# Mutating a minibinder against a UspA domain-containing protein

The target is a UspA domain-containing protein from Chloroflexota.

Target sequence: MSERILIPLDGSRSSEAAIYQVMNLLCDIKPTETTEIVLLEVIKPLVKHIPVEGGVVDISGEEDELEMMKDNACQYLKETTGKLKLMGVGVSCEVIVSQNGESTADTIIRAEKELNGNLVVMSLPEKHGLKHWTAHHMAETVLDKGSVPVIMVSAHN

Starting binder sequence: MKYRVEFYRDEDGRFFLLFFDPDTDEPVYAIPIAKKDEETAKRFVDLYDSGEITAKELIELLAELRKEYKKKR

Predicted complex (target, then binder):
């Protein structure tokens, strides 16, 4: 199996803390020279809903706002990439913009196809107790609608 | 192996394989298991617990079950 591991990050402290658990996971699965890690951040463009006769018309936010969101995501991913590169695995980053009507989960599922992902690793908020682990509906959606396995990792440090 | 694994079913019926840190006994990984795969996943965990397969092999076997789901639709 070609190993291309997608790791959605949202810029939160929980996402960053989970990188250490990802490093532990990589030690457990012992990646090959061909294993690649793709850090990805999903951006949802601003959408204004204008009521009209018979429905709603969606208007995208301005191009400058979207570009600033991409720049911020790119800088965040570059900082996080450095931590993983110290492990000697191939690491890249991708900023993925949600399309109209896509949830974050749907966008991740689309990325599975576009990036040839074999595994999705999703971080959980720093929480205690098993009920917090199972309340992560995005991971369940990605598993059910997607094509690859999902591993959820703890954000403990 | 290093991790203790355990199946967990929540109150909504969702099924997970949990990996626990052997020193702290806190969950560190969780893998959701589709309903159609539950019996097969139990057999894979039996192999892991007996030492016949590694954690990497367990994860790979679970990924193969997922491919079957996607191929269907």
């Amino acid at each position: 199996m070609s190993e291309r591991i997608l790791i959605p990050l949202d810029g939160s402290r929980s996402s960053e803390a989970a990188i250490y658990q990802v490093m532990n996971l990589l030690c457990d699965i012992k990646p090959t020279e061909t294993t690649e890690i793709v850090l990805l951040e999903v951006i949802k463009p601003l959408v204004k809903h204008i009521p009209v006769e018979g429905g709603v018309v969606d208007i995208s936010g301005e191009e400058d706002e979207l570009e600033m969101m991409k720049d911020n995501a790119c800088q965040y991913l570059k900082e996080t990439t450095g931590k993983l590169k110290l492990m000697g695995v191939g690491v890249s980053c991708e900023v993925i913009v949600s399309q109209n009507g896509e949830s974050t989960a749907d966008t991740i599922i689309r990325a599975e196809k576009e990036l040839n992902g074999n595994l999705v690793v999703m971080s959980l908020p720093e929480k205690h107790g098993l009920k917090h682990w199972t309340a992560h509906h995005m991971a369940e959606t990605v598993l059910d609608k997607g094509s690859v396995p999902v591993i959820m990792v703890s954000a403990h440090n | 192996m290093k991790y203790r694994v355990e199946f967990y079913r929540d109150e909504d019926g969702r099924f997970f394989l949990l990996f626990f840190d052997p020193d702290t006994d806190e969950p560190v990984y969780a893998i959701p298991i589709a309903k159609k795969d539950e019996e097969t996943a139990k057999r894979f965990v039996d192999l892991y617990d007996s030492g016949e397969i590694t954690a990497k092999e367990l994860i790979e076997l679970l990924a193969e079950l997922r491919k079957e789901y996607k191929k269907k639709r």

All structures and binding effects described here are computed rather than measured.

Design 1. The mutation is L to V at position 18, in the binder's second strand, where leucine rests against target L130. For this change, the model expects binding to hold. Valine still reaches L130, which suggests that a shorter hydrophobic side chain is enough here. With no clear gain, the starting binder remains the running best.

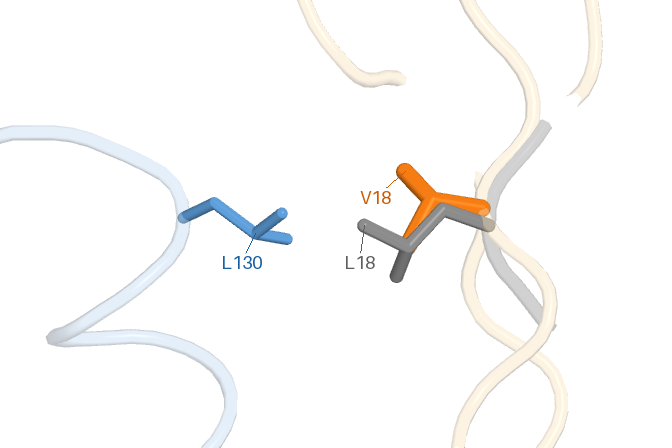
L to V at position 18 beside target L130, with the old side chain in gray, the new one in orange and target residues in blue. In every panel, a dashed line is a polar contact in that particular model; the text counts only contacts that most of the models share.

Design 2. R to A at position 14 removes a second-strand arginine that forms a salt bridge with target E140 and hydrogen bonds to target H137 and the T134 backbone. The binder carrying this mutation is predicted to match the running best in binding the target. Alanine only grazes E140, so those polar contacts seem to add little overall, perhaps because water competes for them. R14 stays.

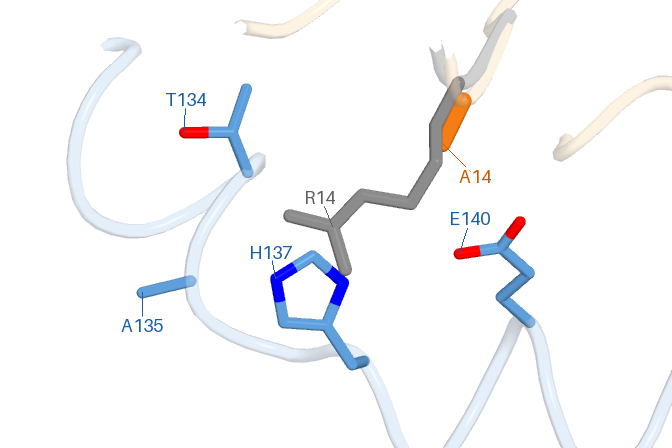
R to A at position 14, with target T134, A135, H137 and E140.

Design 3. K to S at position 56, in the binder's second helix, replaces a lysine that leans on target I29. Against the running best, this variant wins on predicted affinity. Serine hydrogen bonds to the backbone of target D28 and touches target K30. A short polar side chain may suit the end of this target helix because it can bond there with little loss of flexibility. S56 is carried forward.

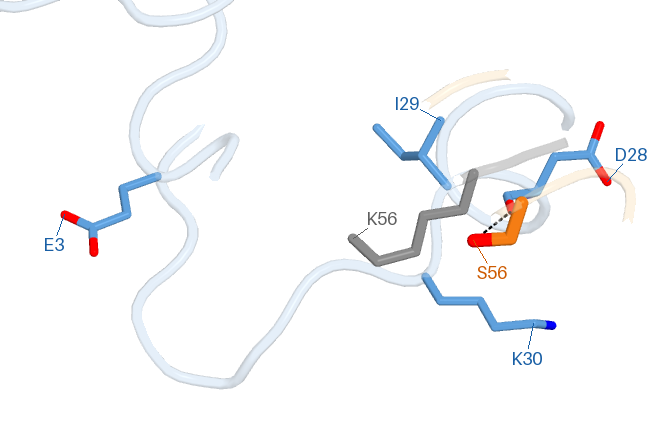
K to S at position 56, with target E3, D28, I29 and K30.

Design 4. Y to N at position 29 alters the binder's third strand. The tyrosine lies against target L25 and V153 and hydrogen bonds to target D28 and the backbones of N24 and L25. For this mutation, the model expects binding to fall sharply. No reliable bound structure emerges. Asparagine is probably too short to supply both the ring's hydrophobic surface and the hydroxyl's reach, and Y29 is kept.

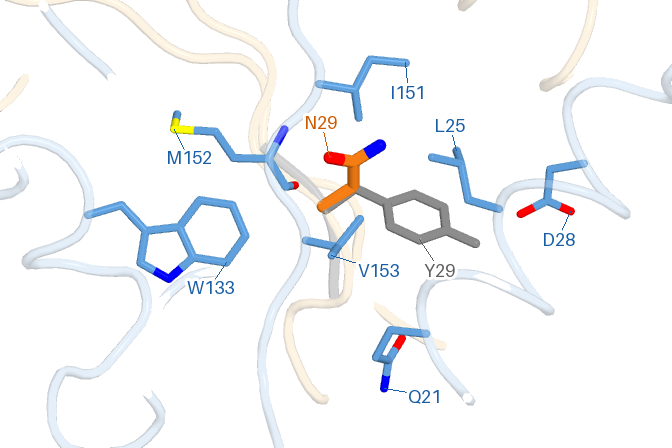
Y to N at position 29, overlaid on the earlier design's pose, with target residues including L25, D28 and V153.

Design 5. E to V at position 38 changes a glutamate in the binder's first helix that has no lasting contact with the target. This binder is predicted to underperform the running best by a wide margin. Its placement on the target is uncertain, and interface contacts do not explain the loss. Valine's weak preference for helices might disturb the binder's own fold. E38 stays.

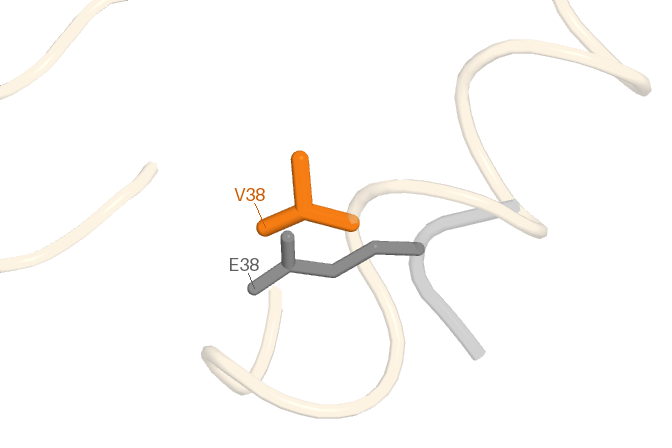
E to V at position 38, with no target residue near enough to show.

Design 6. D to N at position 10 swaps an acid for its neutral amide in the binder's first strand, where aspartate touches target T134. Against the running best, the variant loses heavily on computed affinity. The model cannot settle on a binding arrangement. The side chains are similar in size, so the carboxylate itself may matter, although the T134 contact does not show why. D10 is retained.

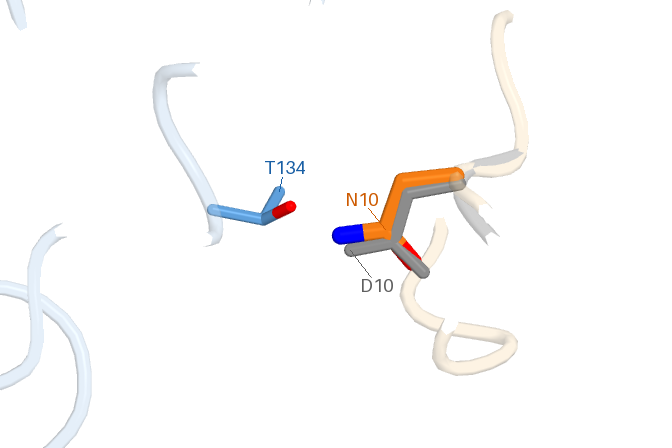
D to N at position 10, overlaid on the earlier design's pose, with target T134.

Design 7. Y to F at position 3 takes the hydroxyl off a binder loop tyrosine that touches and hydrogen bonds to target D28. The model expects binding to drop steeply. There is no dependable complex to inspect, but because the ring remains, the missing hydroxyl and its hydrogen bonding are the likely cause. Y3 stays.

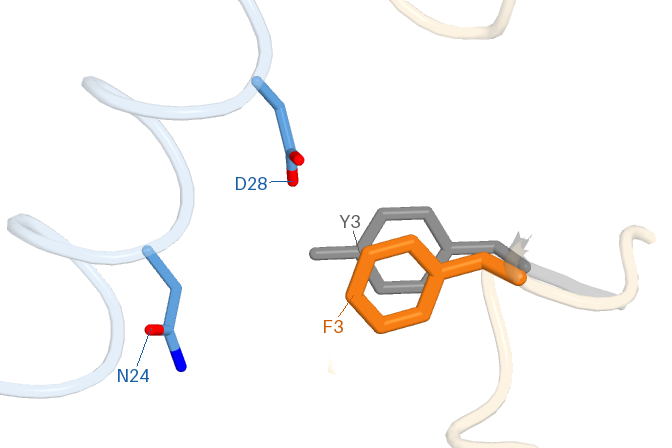
Y to F at position 3, overlaid on the earlier design's pose, with target N24 and D28.

Design 8. P to A at position 32 replaces a third-strand proline that sits against target L143. The binder with alanine is predicted to underperform the running best. Alanine still touches L143, so no lost partner accounts for the result. Proline's ring may fit more closely or hold the strand in a useful shape, and it is kept.

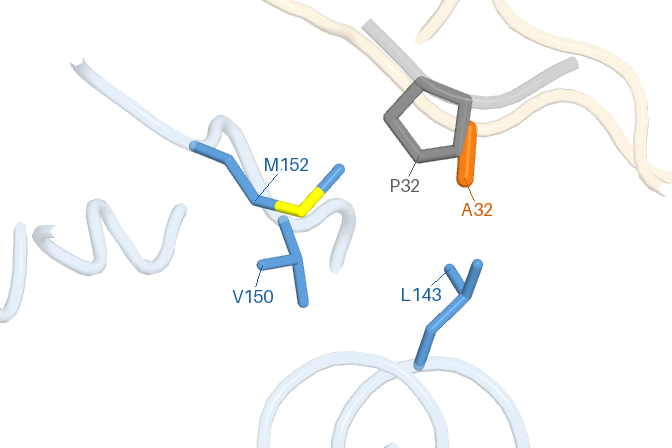
P to A at position 32, with target L143, V150 and M152.

Design 9. E to D at position 64 shortens a second-helix glutamate that only brushes target M1. Against the running best, this variant ties on predicted affinity. Aspartate makes no persistent target contact, and binder K70 loses its contact with target S147. Position 64 appears too peripheral for this small change to matter. E64 remains.

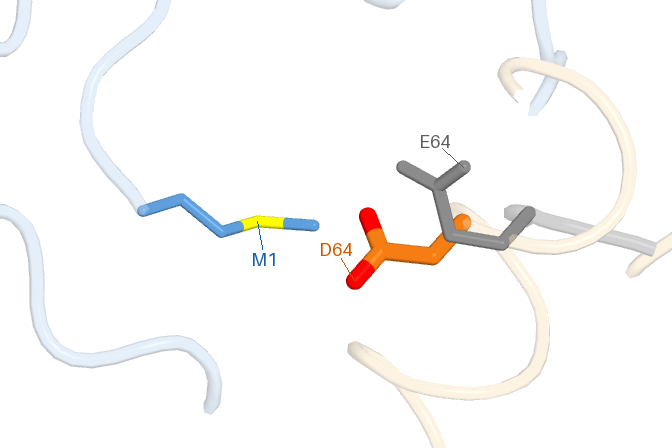
E to D at position 64, with target M1.

Design 10. D to Y at position 10 puts a large aromatic side chain in place of the aspartate next to target T134. For this mutation, the model expects binding to fall a long way. It finds no trustworthy placement for the binder. Crowding is possible, but the much smaller asparagine also fares badly, so loss of the carboxylate is the simpler shared explanation. D10 again stays.

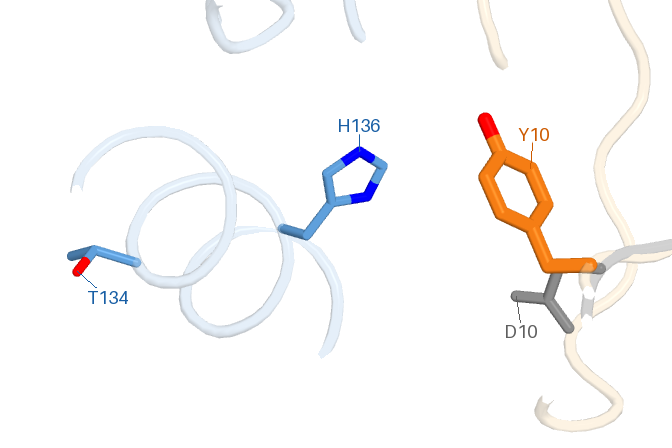
D to Y at position 10, with target T134 and H136.

Design 11. I to A at position 31 trims a third-strand isoleucine that meets I151 on a target strand. This binder is predicted to bind far more weakly than the running best. Its bound structure is uncertain. In the running best, the third strand pairs with the target through backbone hydrogen bonds, and alanine probably removes hydrophobic packing that supports this pairing. I31 is kept.

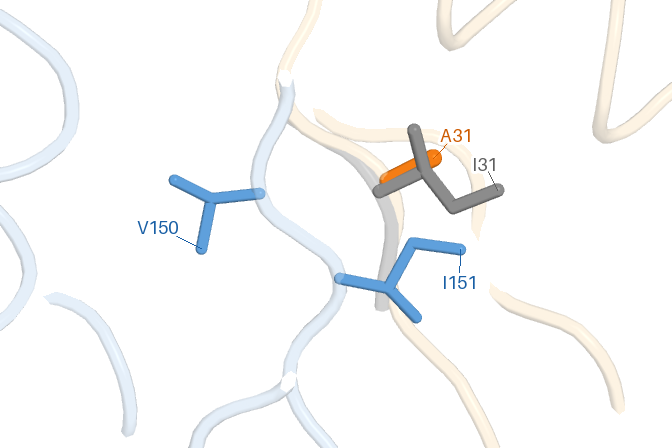
I to A at position 31, overlaid on the earlier design's pose, with target V150 and I151.

Design 12. S to E at position 56 replaces the serine that bonds to the target D28 backbone and touches target K30. Against the running best, the variant loses badly on modelled affinity. No convincing complex is found. Unlike serine or lysine, a charged glutamate side chain cannot donate a hydrogen bond, and it may be repelled by target D28. S56 stays.

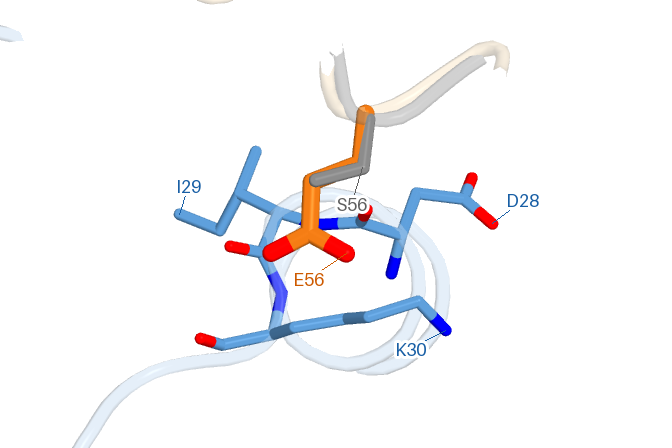
S to E at position 56, overlaid on the earlier design's pose, with target D28, I29 and K30.

Design 13. F to L at position 16 removes a second-strand ring that contacts target T134 and M152. The model expects binding to stay about level. Leucine keeps T134 and trades M152 for target W133, which binder L18 now also touches. One hydrophobic contact seems to compensate for another. The running best keeps F16.

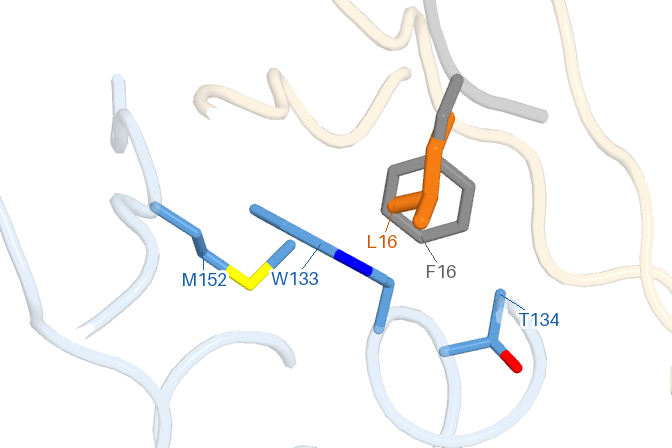
F to L at position 16, with target W133, T134 and M152.

Design 14. P to F at position 32 adds bulk where the binder's proline meets target L143. The resulting binder is predicted to underperform the running best. Phenylalanine reaches target E140, L143 and M152, while binder F16 loses target M152 and binder P27 loses target L130. Since both a smaller and a larger residue do worse, proline's particular shape or backbone restraint probably counts for more than added surface. P32 is retained.

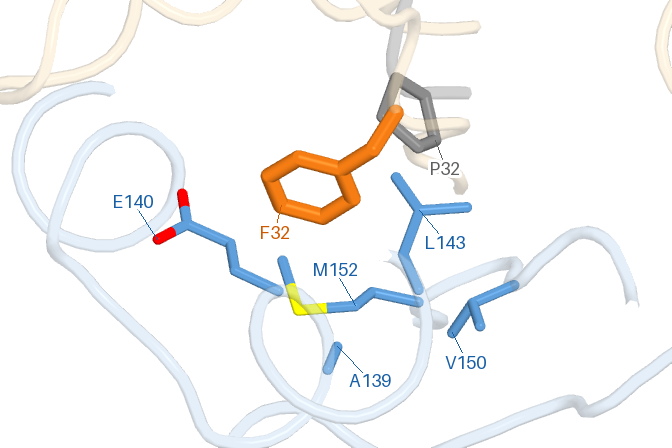
P to F at position 32, with target A139, E140, L143, V150 and M152.

Design 15. A to F at position 63 enlarges a second-helix alanine that touches target P149. Against the running best, this variant comes out ahead on predicted affinity. The ring keeps P149 and extends to target L119 and I151, and binder Y29 now meets I151 too. Phenylalanine likely covers a hydrophobic patch that alanine is too small to reach. F63 joins S56 in the running best.

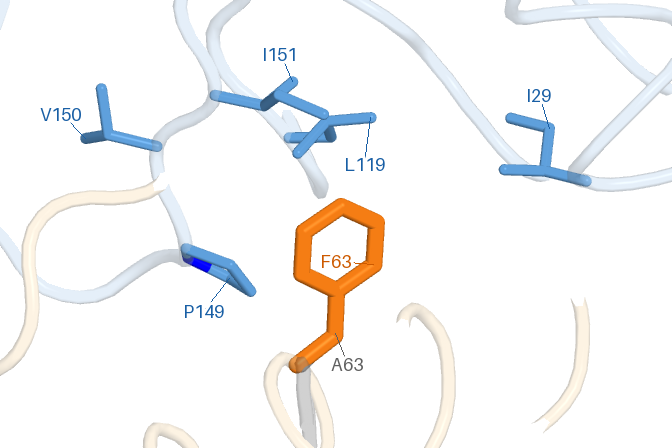
A to F at position 63, with target I29, L119, P149, V150 and I151.

Design 16. R to Q at position 66 changes a second-helix arginine that lies against target L143 and P149 and hydrogen bonds to the target backbone at L143 and G146. For this mutation, the model expects binding to rise. Glutamine keeps the packing but bonds to the backbone of target V150 instead, while binder K70 takes over the L143 bond and touches target V148. The shorter amide, able to both donate and accept hydrogen bonds, may fit this backbone better and leave room for the lysine. Q66 is carried forward.

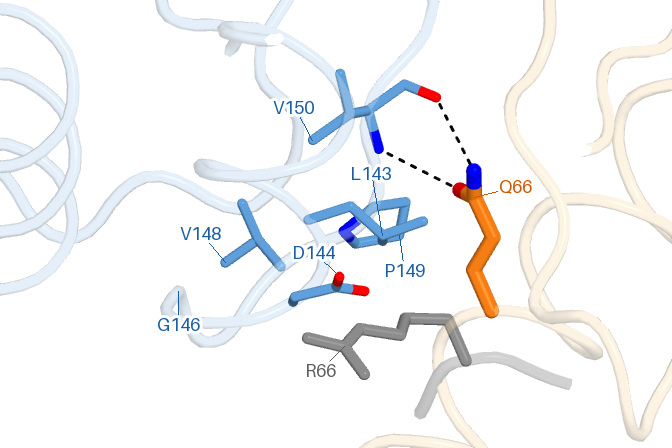
R to Q at position 66, with target L143, D144, G146, V148, P149 and V150.

Design 17. Y to I at position 8 replaces a first-strand tyrosine that rests on target L130 and T134. The binder with isoleucine is predicted to match the running best. It keeps T134 and lets go of L130, suggesting that the ring's extra reach contributes little. Y8 stays.

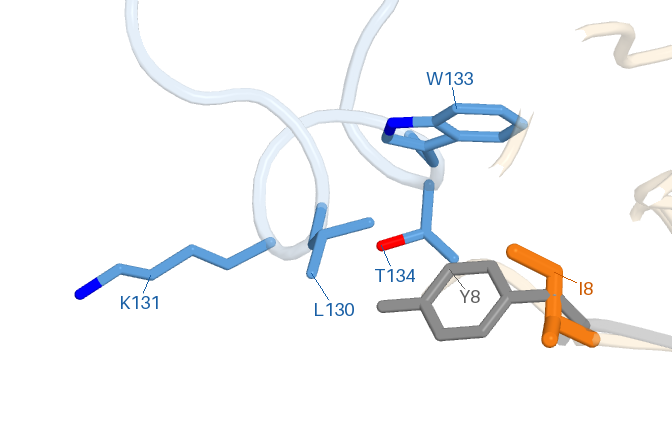
Y to I at position 8, with target L130, K131, W133 and T134.

The best binder overall is design 16, which combines K to S at position 56, A to F at position 63 and R to Q at position 66. It is predicted to bind far better than the starting binder, and its interface is modelled with confidence.

Final binder sequence: MKYRVEFYRDEDGRFFLLFFDPDTDEPVYAIPIAKKDEETAKRFVDLYDSGEITASELIELLFELQKEYKKKR

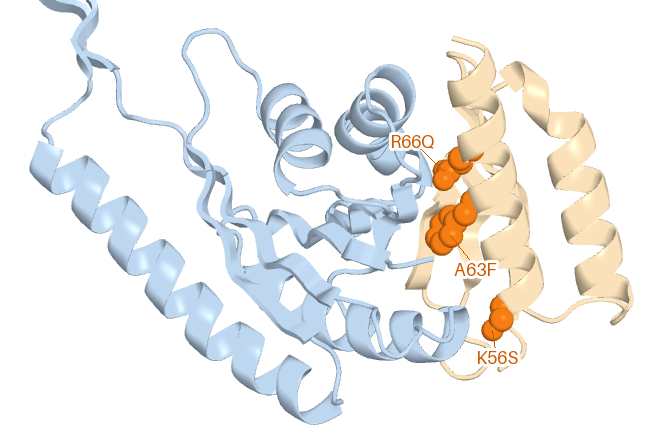
The final complex, with the target in pale blue, the binder in pale orange and the mutated side chains S56, F63 and Q66 as orange spheres.

The predictions favor a binder that pairs a strand with the target, through backbone hydrogen bonds from binder V28 and A30 to target S154 and M152. Along that binder strand they favor tyrosine at 29 for both packing and hydrogen bonding, a substantial hydrophobic side chain at 31, and proline at 32. Elsewhere, the hydroxyl of binder Y3 and the carboxylate of binder D10 appear important.

The predicted gains all lie on the binder's second helix: a small hydrogen bond donor at 56 for the target D28 backbone, an aromatic ring at 63 over target L119, P149 and I151, and a neutral amide at 66 for the target V150 backbone. Binder positions 8, 14, 16, 18 and 64 each tolerate the smaller residue tried, without clear benefit.

The predictions argue against shrinking binder residues 29 or 31, replacing P32 or D10, removing the Y3 hydroxyl, or placing glutamate at 56. They also disfavor valine at binder position 38, even though the glutamate there makes no steady contact with the target.